Scientist: An aspartate on one of this target's helices sits among the residues facing our nanobody, with a second aspartate in the loop just before it. The target is the UPF0235 protein GX648_06580 from the TACK group, possibly just one domain of it.

Target sequence: MKINETKDGTTISIFVKPNSPKFKIEYDHEDIIVHSTEEPVKGKVNKEIIKEVGKLLGSKVEIISGLTSKQKVLLIINADKTDVEHTLKRAV

Starting nanobody: QVQLVESGGALVQPGGSLRLSCAASGFTISNAQVRWYRQAPGKEREWVAGMSSSGKYTSYEDSVKGRFTISRDDARNTVYLQMNSLKPEDTAVYYCNVLKNGDYWGQGTQVTVSS

Backbone model:
């Protein structure tokens, strides 16, 4: 599953597309796709993801897997799974 | 009609405290996700604090953790932000956000921290 409940919050599995003209999140065949405006260098993509996903979900965000990969797992700290699902479905 | 109205913003000296209120009308905040955002002049709006729809979890942006407390009073249909140990960098318009069946925003309340 792409969205999972944990003791520390909710995890989401995402695929990142860098070098996009604007930041956005979308579903594609049940995948969560994050479009970053940054080049994939010097942690710029990761920084934008943490900032923009945190702003969208109203929660602190950490990258717990895939720091150097386009396939990443994010921890949405102290967030209910249903809240995360609801927000992501409305954003698309 | 659904409405959120923030209040409690003021001019305060560094180290002071303020309590912001966000009164909801036209819907109940029970089982809603509630959040506070802020926007300083010339900057992007940023997330400050949030409370999950269950009310079980709270979370805070690092620069405010330990100083700010989000809370809610479902009987009064109101969300609060208690702000202690205020700093000049806390100066901003503060916005209440409630996510339930819709995504609702207030018009904001100005907080200014200056000596």
């Amino acid at each position: 599953m792409k969205i999972n409940e944990t003791k520390d919050g909710t995890t989401i599995s995402i695929f990142v597309k860098p070098n996009s003209p604007k930041f956005k999140i979308e579903y594609d065949h049940e995948d969560i796709i994050v479009h970053s405006t940054e080049e994939p260098v010097k942690g710029k993509v990761n920084k934008e993801i943490i900032k923009e996903v945190g702003k969208l979900l109203g929660s602190k965000v950490e990258i717990i897997s895939g720091l150097t990969s386009k396939q990443k797992v994010l921890l949405i700290i102290n967030a209910d799974k249903t809240d995360v699902e609801h927000t992501l479905k409305r954003a698309v | 009609q659904v409405q959120l109205v923030e209040s409690g913003g003021a001019l305060v000296q560094p180290g002071g405290s303020l309590r912001l209120s966000c009164a909801a009308s036209g819907f109940t905040i029970s089982n809603a996700q509630v959040r506070w955002y802020r926007q300083a002049p010339g900057k992007e709006r940023e997330w400050v604090a949030g409370m999950s729809s269950s009310g079980k979890y709270t979370s805070y942006e690092d620069s405010v953790k330990g100083r700010f407390t989000i809370s809610r009073d479902d009987a009064r249909n109101t969300v609060y932000l208690q702000m202690n140990s205020l700093k000049p960098e806390d100066t901003a318009v503060y916005y209440c956000n409630v996510l339930k069946n819709g995504d609702y925003w207030g018009q904001g309340t100005q907080v200014t921290v200056s000596s």

Colleague: That's the target's Asp83, with Asp80 in the loop. Numbering runs sequentially along each chain, with no antibody scheme. Every structure and binding effect here is a computed prediction, not an experimental finding.

Scientist: The starting design is our baseline. Its Ser53, in CDR2, hydrogen-bonds to the target's Asp83 through both side chain and backbone. Would changing serine 53 to alanine hurt how it sticks?

Colleague: Yes, it's predicted to hurt badly, and the mutant has no reliable placement on the target. Alanine is essentially serine without the hydroxyl, so the bond from that group to the carboxylate probably matters.

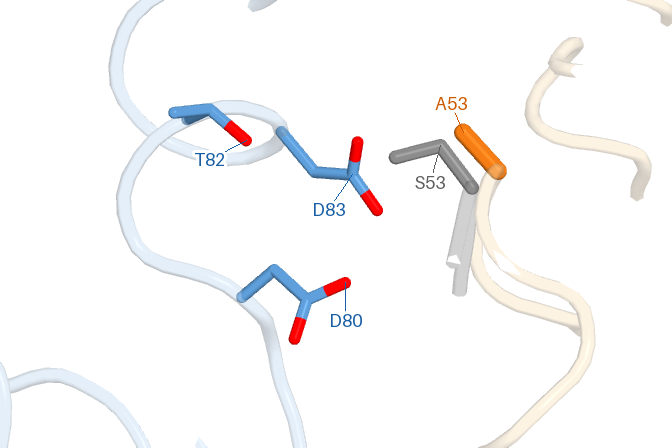
Serine 53 to alanine beside the target's Asp80, Thr82 and Asp83, with the old side chain gray, the new one orange and target residues blue. Only one of the repeated predictions is pictured each time, with dashes for its possible hydrogen bonds; the text goes by what most predictions agree on, which may be fewer bonds.

Scientist: True or false: serine 53 to isoleucine, at that same Asp83 contact, strengthens binding.

Colleague: False; predicted binding gets much weaker, with no convincing complex. Extra hydrocarbon apparently can't replace a hydrogen bond to a charged group.

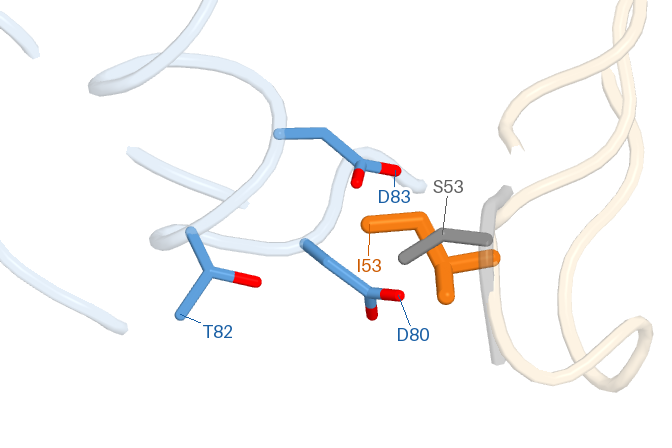
Serine 53 to isoleucine, laid onto the baseline's pose near the target's Asp80, Thr82 and Asp83.

Scientist: In CDR3, Asn101 hydrogen-bonds through its backbone to the target's Arg90. Could asparagine 101 to histidine, together with serine 53 to alanine, weaken the interaction?

Colleague: Yes, it likely weakens it greatly, and the binding mode is uncertain. The alanine does that alone, so all we learn is that histidine doesn't rescue it.

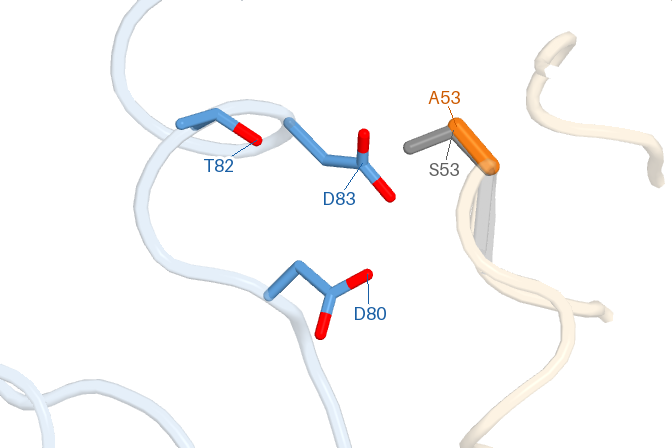
Serine 53 to alanine in this double mutant, near the target's Asp80, Thr82 and Asp83.

Scientist: Leu99, also in CDR3, rests against the target's His86. I'm tempted to drop leucine 99 to tyrosine from the panel. Would I miss a better binder?

Colleague: No, drop it; predicted binding declines steeply. No trustworthy arrangement emerges, but I suspect the long, rigid ring is too much for the space beside that helix.

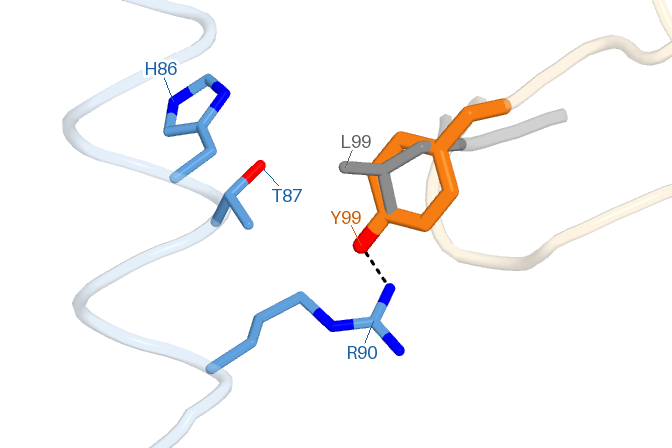
Leucine 99 to tyrosine, with the target's His86, Thr87 and Arg90.

Scientist: Take serine 53 to isoleucine with asparagine 101 to tryptophan, at the contacts with the target's Asp83 and Arg90. Would swapping the baseline for that mutant improve our hit?

Colleague: No, it's a large predicted setback, without a dependable pose. The isoleucine is damaging enough by itself, so tryptophan's own effect stays hidden.

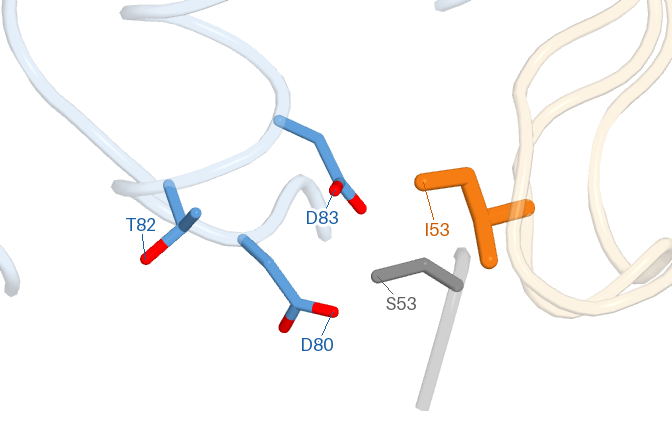
Serine 53 to isoleucine in this double mutant, near the target's Asp80, Thr82 and Asp83.

Scientist: Our Ser54 in CDR2 uses its backbone and hydroxyl to bond with the target's Asp80. Would serine 54 to arginine hurt?

Colleague: Yes, it's predicted to hurt, though less severely than the edits so far. Opposite charges sound attractive, but no clear docking results. Arginine may be too long to serve an aspartate that close to the backbone.

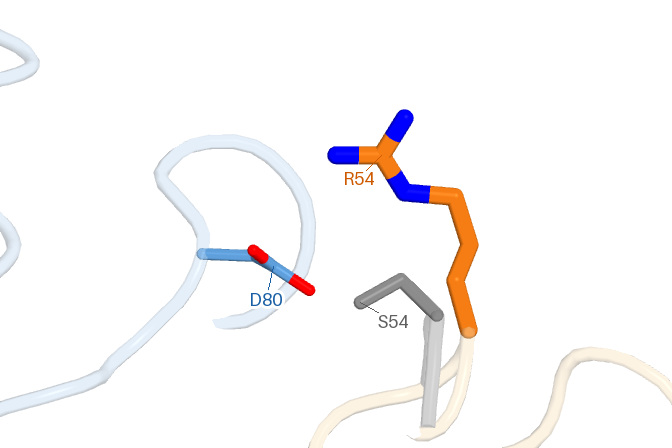
Serine 54 to arginine beside the target's Asp80.

Scientist: Our Ser52, on the same loop, lies against the target's Asp80 and hydrogen-bonds to it. True or false: serine 52 to asparagine strengthens binding.

Colleague: False; modelled binding is far weaker, and the pose is unresolved. Asparagine can donate hydrogen bonds too, so size or geometry may be the problem.

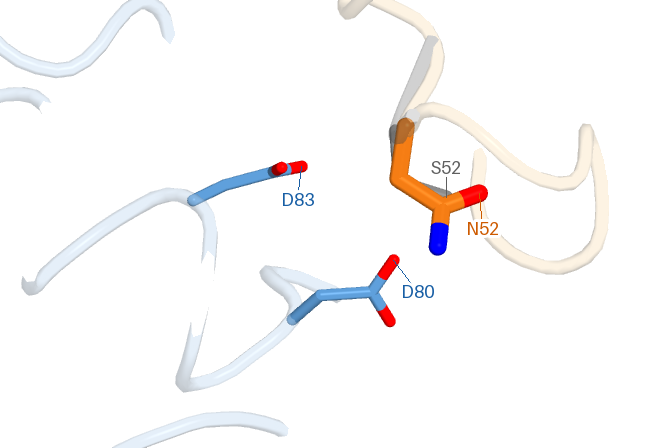
Serine 52 to asparagine, overlaid on the baseline's pose by the target's Asp80 and Asp83.

Scientist: The nanobody's Ser59, in CDR2, only grazes the target's Gly58, Ser59, Lys60, Ile77 and Asn78. Could serine 59 to tyrosine weaken the interaction?

Colleague: Yes, it likely weakens it sharply, leaving no credible placement. Light contact needn't mean spare room, and a ring might crowd those surrounding residues.

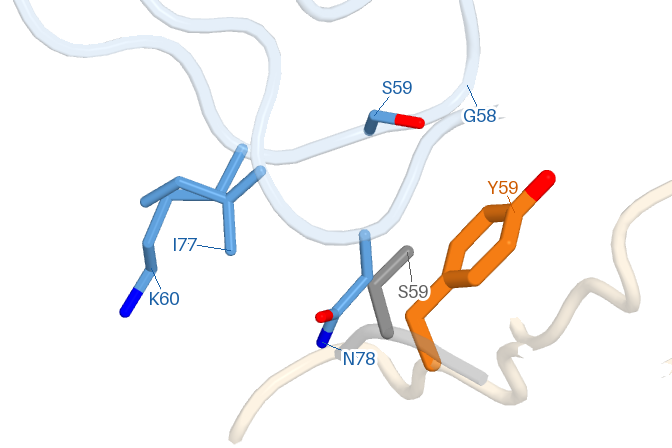
The nanobody's serine 59 to tyrosine, among the target's Gly58, Ser59, Lys60, Ile77 and Asn78.

Scientist: Arg35, in CDR1, hydrogen-bonds to the backbone of the target's Leu57 and leans on its Gly58. If I skip arginine 35 to asparagine, do I miss a better binder?

Colleague: No, skip it; expected binding falls a long way, with no settled complex. The target's Leu57 ends a helix, where backbone carbonyls are often free to accept hydrogen bonds. Asparagine may be too short to reach, and it lacks the positive charge a helix end like this favors.

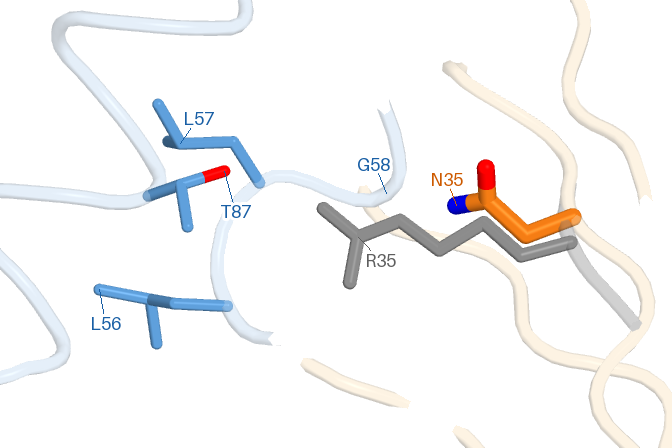
Arginine 35 to asparagine, with the target's Leu56, Leu57, Gly58 and Thr87.

Scientist: Our Lys100 in CDR3 bonds through its backbone to the target's His86. Would lysine 100 to arginine, plus serine 53 to alanine at the Asp83 contact, improve on the baseline?

Colleague: No, the prediction is a major setback, again with an uncertain pose. Arginine keeps the charge, but evidently doesn't compensate for the missing hydroxyl. We can't judge it separately.

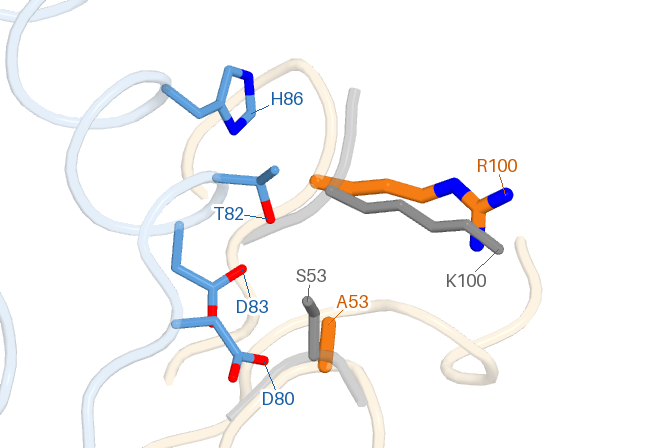
Serine 53 to alanine and lysine 100 to arginine, placed on the baseline's pose near the target's Asp80, Asp83 and His86.

Scientist: Our Tyr57, in CDR2, lies on the target's Asn78 and Asp80. Would tyrosine 57 to valine, with serine 53 to glycine opposite Asp83, hurt binding?

Colleague: Yes, it's predicted to hurt a great deal, and no reliable pose remains. Glycine removes the hydroxyl and may loosen the loop, while valine offers less surface. Either could contribute.

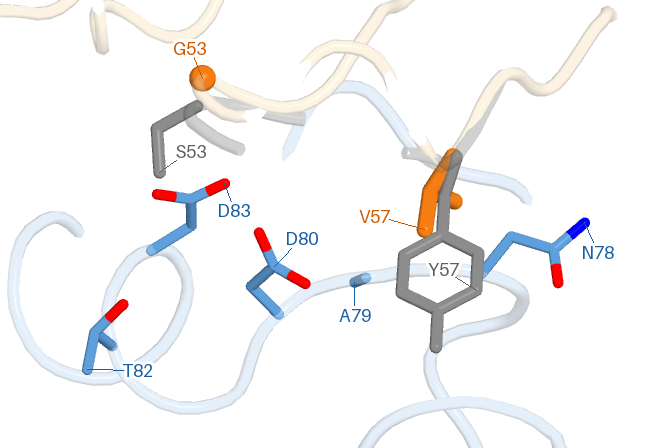
Tyrosine 57 to valine and serine 53 to glycine, laid onto the baseline's pose near the target's Asn78, Asp80 and Asp83.

Scientist: Gln33 in CDR1 hydrogen-bonds to the target's Leu57 backbone and touches Asp83. Thr58 in CDR2 makes a backbone bond to the target's Asn78. True or false: glutamine 33 to tyrosine with threonine 58 to histidine strengthens binding.

Colleague: True, predicted binding improves, and this mutant becomes the baseline. Our Tyr33 bonds to the target's backbone at both Leu57 and Gly58 while still lying against Asp83. Our His58 only brushes Asn78. Elsewhere, our Asp62 settles against the target's Lys60, Trp47 loses touch with that lysine, and Arg35 gives up Leu57 and Gly58. A rigid ring holding a hydroxyl against the helix end could explain the gain, but the edits arrive together, so neither gets sole credit.

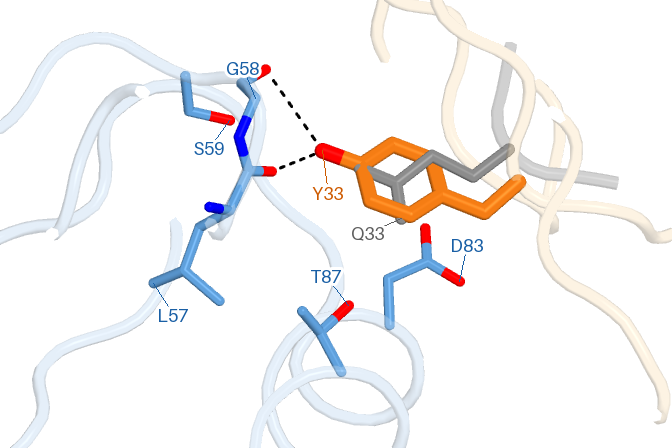
Glutamine 33 to tyrosine, with the target's Leu57, Gly58 and Asp83.

Scientist: In this baseline, our Tyr57 covers the target's Asn78, Ala79 and Asp80. Could tyrosine 57 to lysine weaken the interaction?

Colleague: Unlikely; it's predicted to strengthen it, so the lysine joins the baseline. It forms salt bridges with the target's Glu5 and Asp80, and its chain still lies along Asn78 and Asp80. Our His58 gains a backbone bond to Asn78, while Ser54 loses its backbone bond to Asp80. A flexible, positive side chain seems to suit this acidic patch from here.

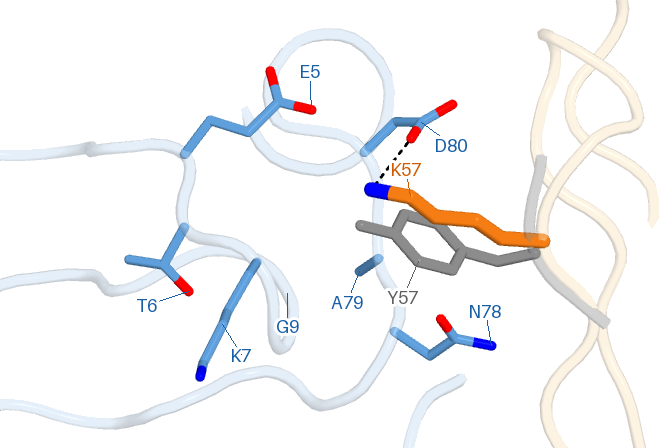
Tyrosine 57 to lysine, with the target's Glu5, Asn78, Ala79 and Asp80.

Scientist: Our Ser53 still has its side-chain and backbone bonds to the target's Asp83. Would leaving out serine 53 to tryptophan mean missing a better binder?

Colleague: No, leave it out; computed binding drops heavily, with no believable docking. Replacements both small and large fare badly here, which points to the hydroxyl more than to size alone.

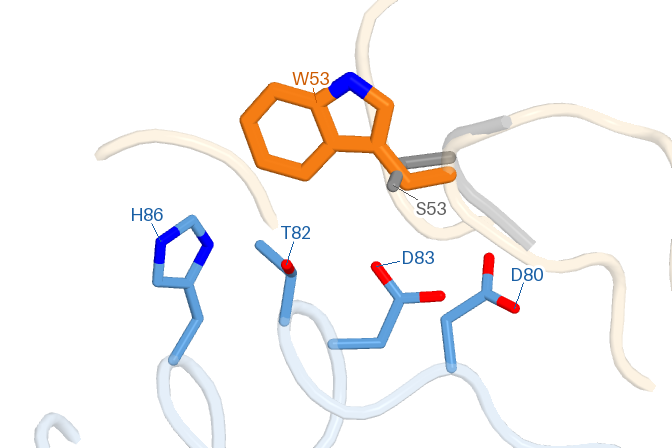
Serine 53 to tryptophan, near the target's Asp80, Thr82, Asp83 and His86.

Scientist: Our Ser52 still touches and bonds to the target's Asp80, while Lys100 now hardly meets His86. Would serine 52 to glycine with lysine 100 to histidine improve our hit?

Colleague: No, it's a big step back in the predictions. Gly52 scarcely reaches the target's Asp80 or Asp83. Our His100 gains a backbone bond to His86, and Ser53 and Ser54 gain backbone bonds to Asp80. But Lys57 no longer lies against Asp80, and Asn101 loses its bond to the target's Arg90. With that mix, the contacts don't explain so large a decline, and I can't pin it on either edit.

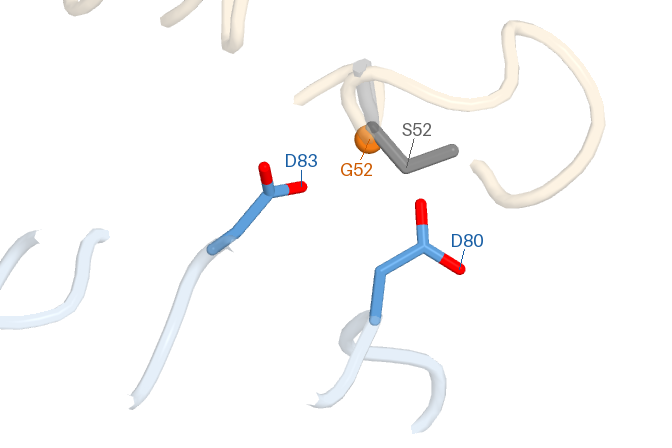
Serine 52 to glycine beside the target's Asp80 and Asp83.

Scientist: Our Leu99 now rests on the target's His86 and Thr87. Would leucine 99 to isoleucine hurt?

Colleague: No, it's actually predicted to help, and it's carried into the baseline. Ile99 sits against the target's His86 and Arg90. Our Lys100 gains a backbone bond to Arg90, Asp103 meets Ala91, and our Ser59 bonds to Asn78, although Ser52 lets go of Asp80. Isoleucine is leucine's size but branches nearer the backbone, which may seat CDR3 better along the helix without tyrosine's bulk.

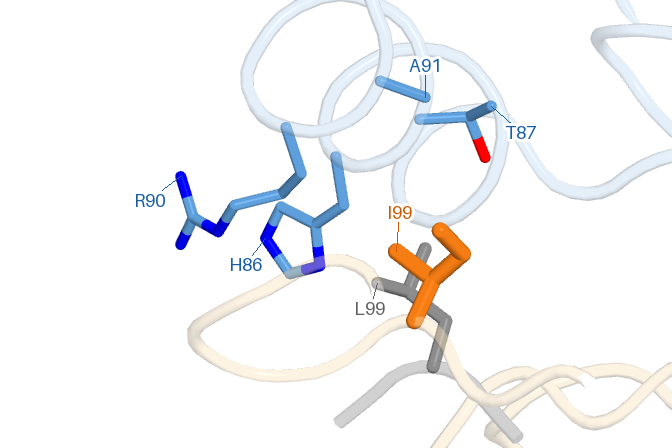
Leucine 99 to isoleucine, with the target's His86, Thr87, Arg90 and Ala91.

Scientist: Our Tyr33 bonds to the target's Leu57 and Gly58 backbone and lies against Asp83. True or false: tyrosine 33 to phenylalanine strengthens binding.

Colleague: False; predicted binding gets far weaker. The ring still touches Asp83, but the hydrogen bonds vanish. Our Ile99 shifts from the target's His86 and Arg90 to Thr87, our Ser59 loses Asn78, and Arg35 picks up Gly58. Only the hydroxyl differs, so it probably anchors the arrangement.

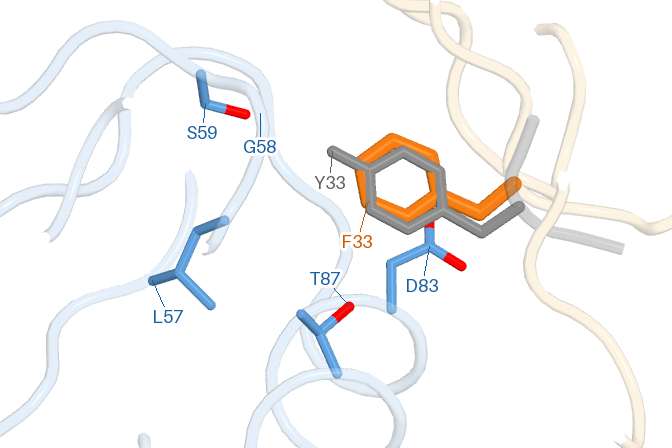
Tyrosine 33 to phenylalanine, with the target's Leu57, Gly58 and Asp83.

Scientist: Could tyrosine 33 to tryptophan, at those same contacts, weaken the interaction?

Colleague: Yes, it likely weakens it severely, and no clear pose is found. Tryptophan has a hydrogen-bond donor, but its wider ring probably can't present it where tyrosine or glutamine can.

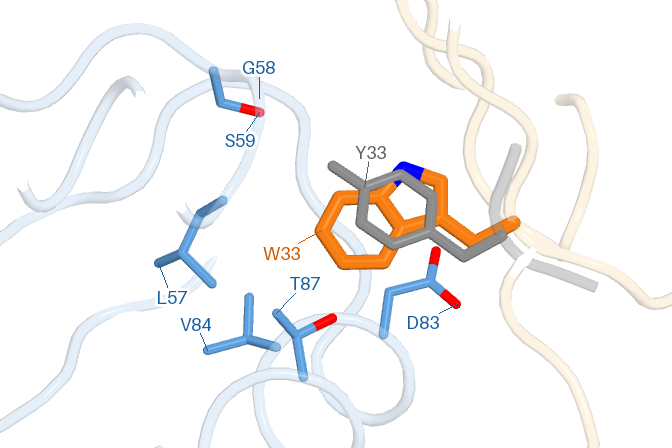
Tyrosine 33 to tryptophan, near the target's Leu57, Gly58, Asp83 and Val84.

Scientist: Which design comes out best overall?

Colleague: The one carrying glutamine 33 to tyrosine, tyrosine 57 to lysine, threonine 58 to histidine and leucine 99 to isoleucine. It's predicted to bind far better than the start, with a confidently modelled interface.

Final nanobody: QVQLVESGGALVQPGGSLRLSCAASGFTISNAYVRWYRQAPGKEREWVAGMSSSGKKHSYEDSVKGRFTISRDDARNTVYLQMNSLKPEDTAVYYCNVIKNGDYWGQGTQVTVSS

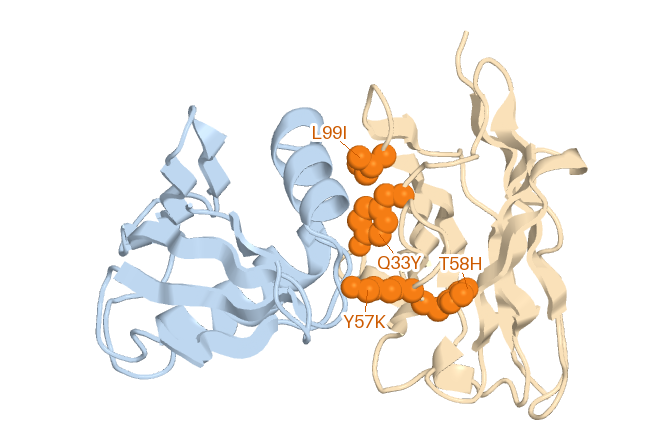
The whole final complex, with the target pale blue, the nanobody pale orange and side chains that differ from the start as orange spheres.

Scientist: So what does this target want from a binder?

Colleague: The predictions favor well-placed hydrogen-bond donors: our Ser53 for the target's Asp83, and Tyr33 for its backbone at Leu57 and Gly58. Our Arg35 also reaches that helix end in the final model, at Leu56 and Leu57. They favor lysine at our position 57, paired with the target's Asp80, and a compact, branched hydrocarbon at 99, against its His86 and Arg90.

Around those, our His58 and Ser59 bond to the target's Asn78, and the CDR3 backbone holds its Arg90. Our framework's Tyr37 and Trp47 meet the target's Lys55 and Gly58, while Glu44 pairs with its Lys51 and Lys55, and Asp62 with its Lys60, though no edit probes those framework contacts.

The predictions argue against removing the hydroxyls at our positions 33 and 53, shortening Arg35, enlarging the serines at 52, 54 and 59, or putting a bulky ring at 99.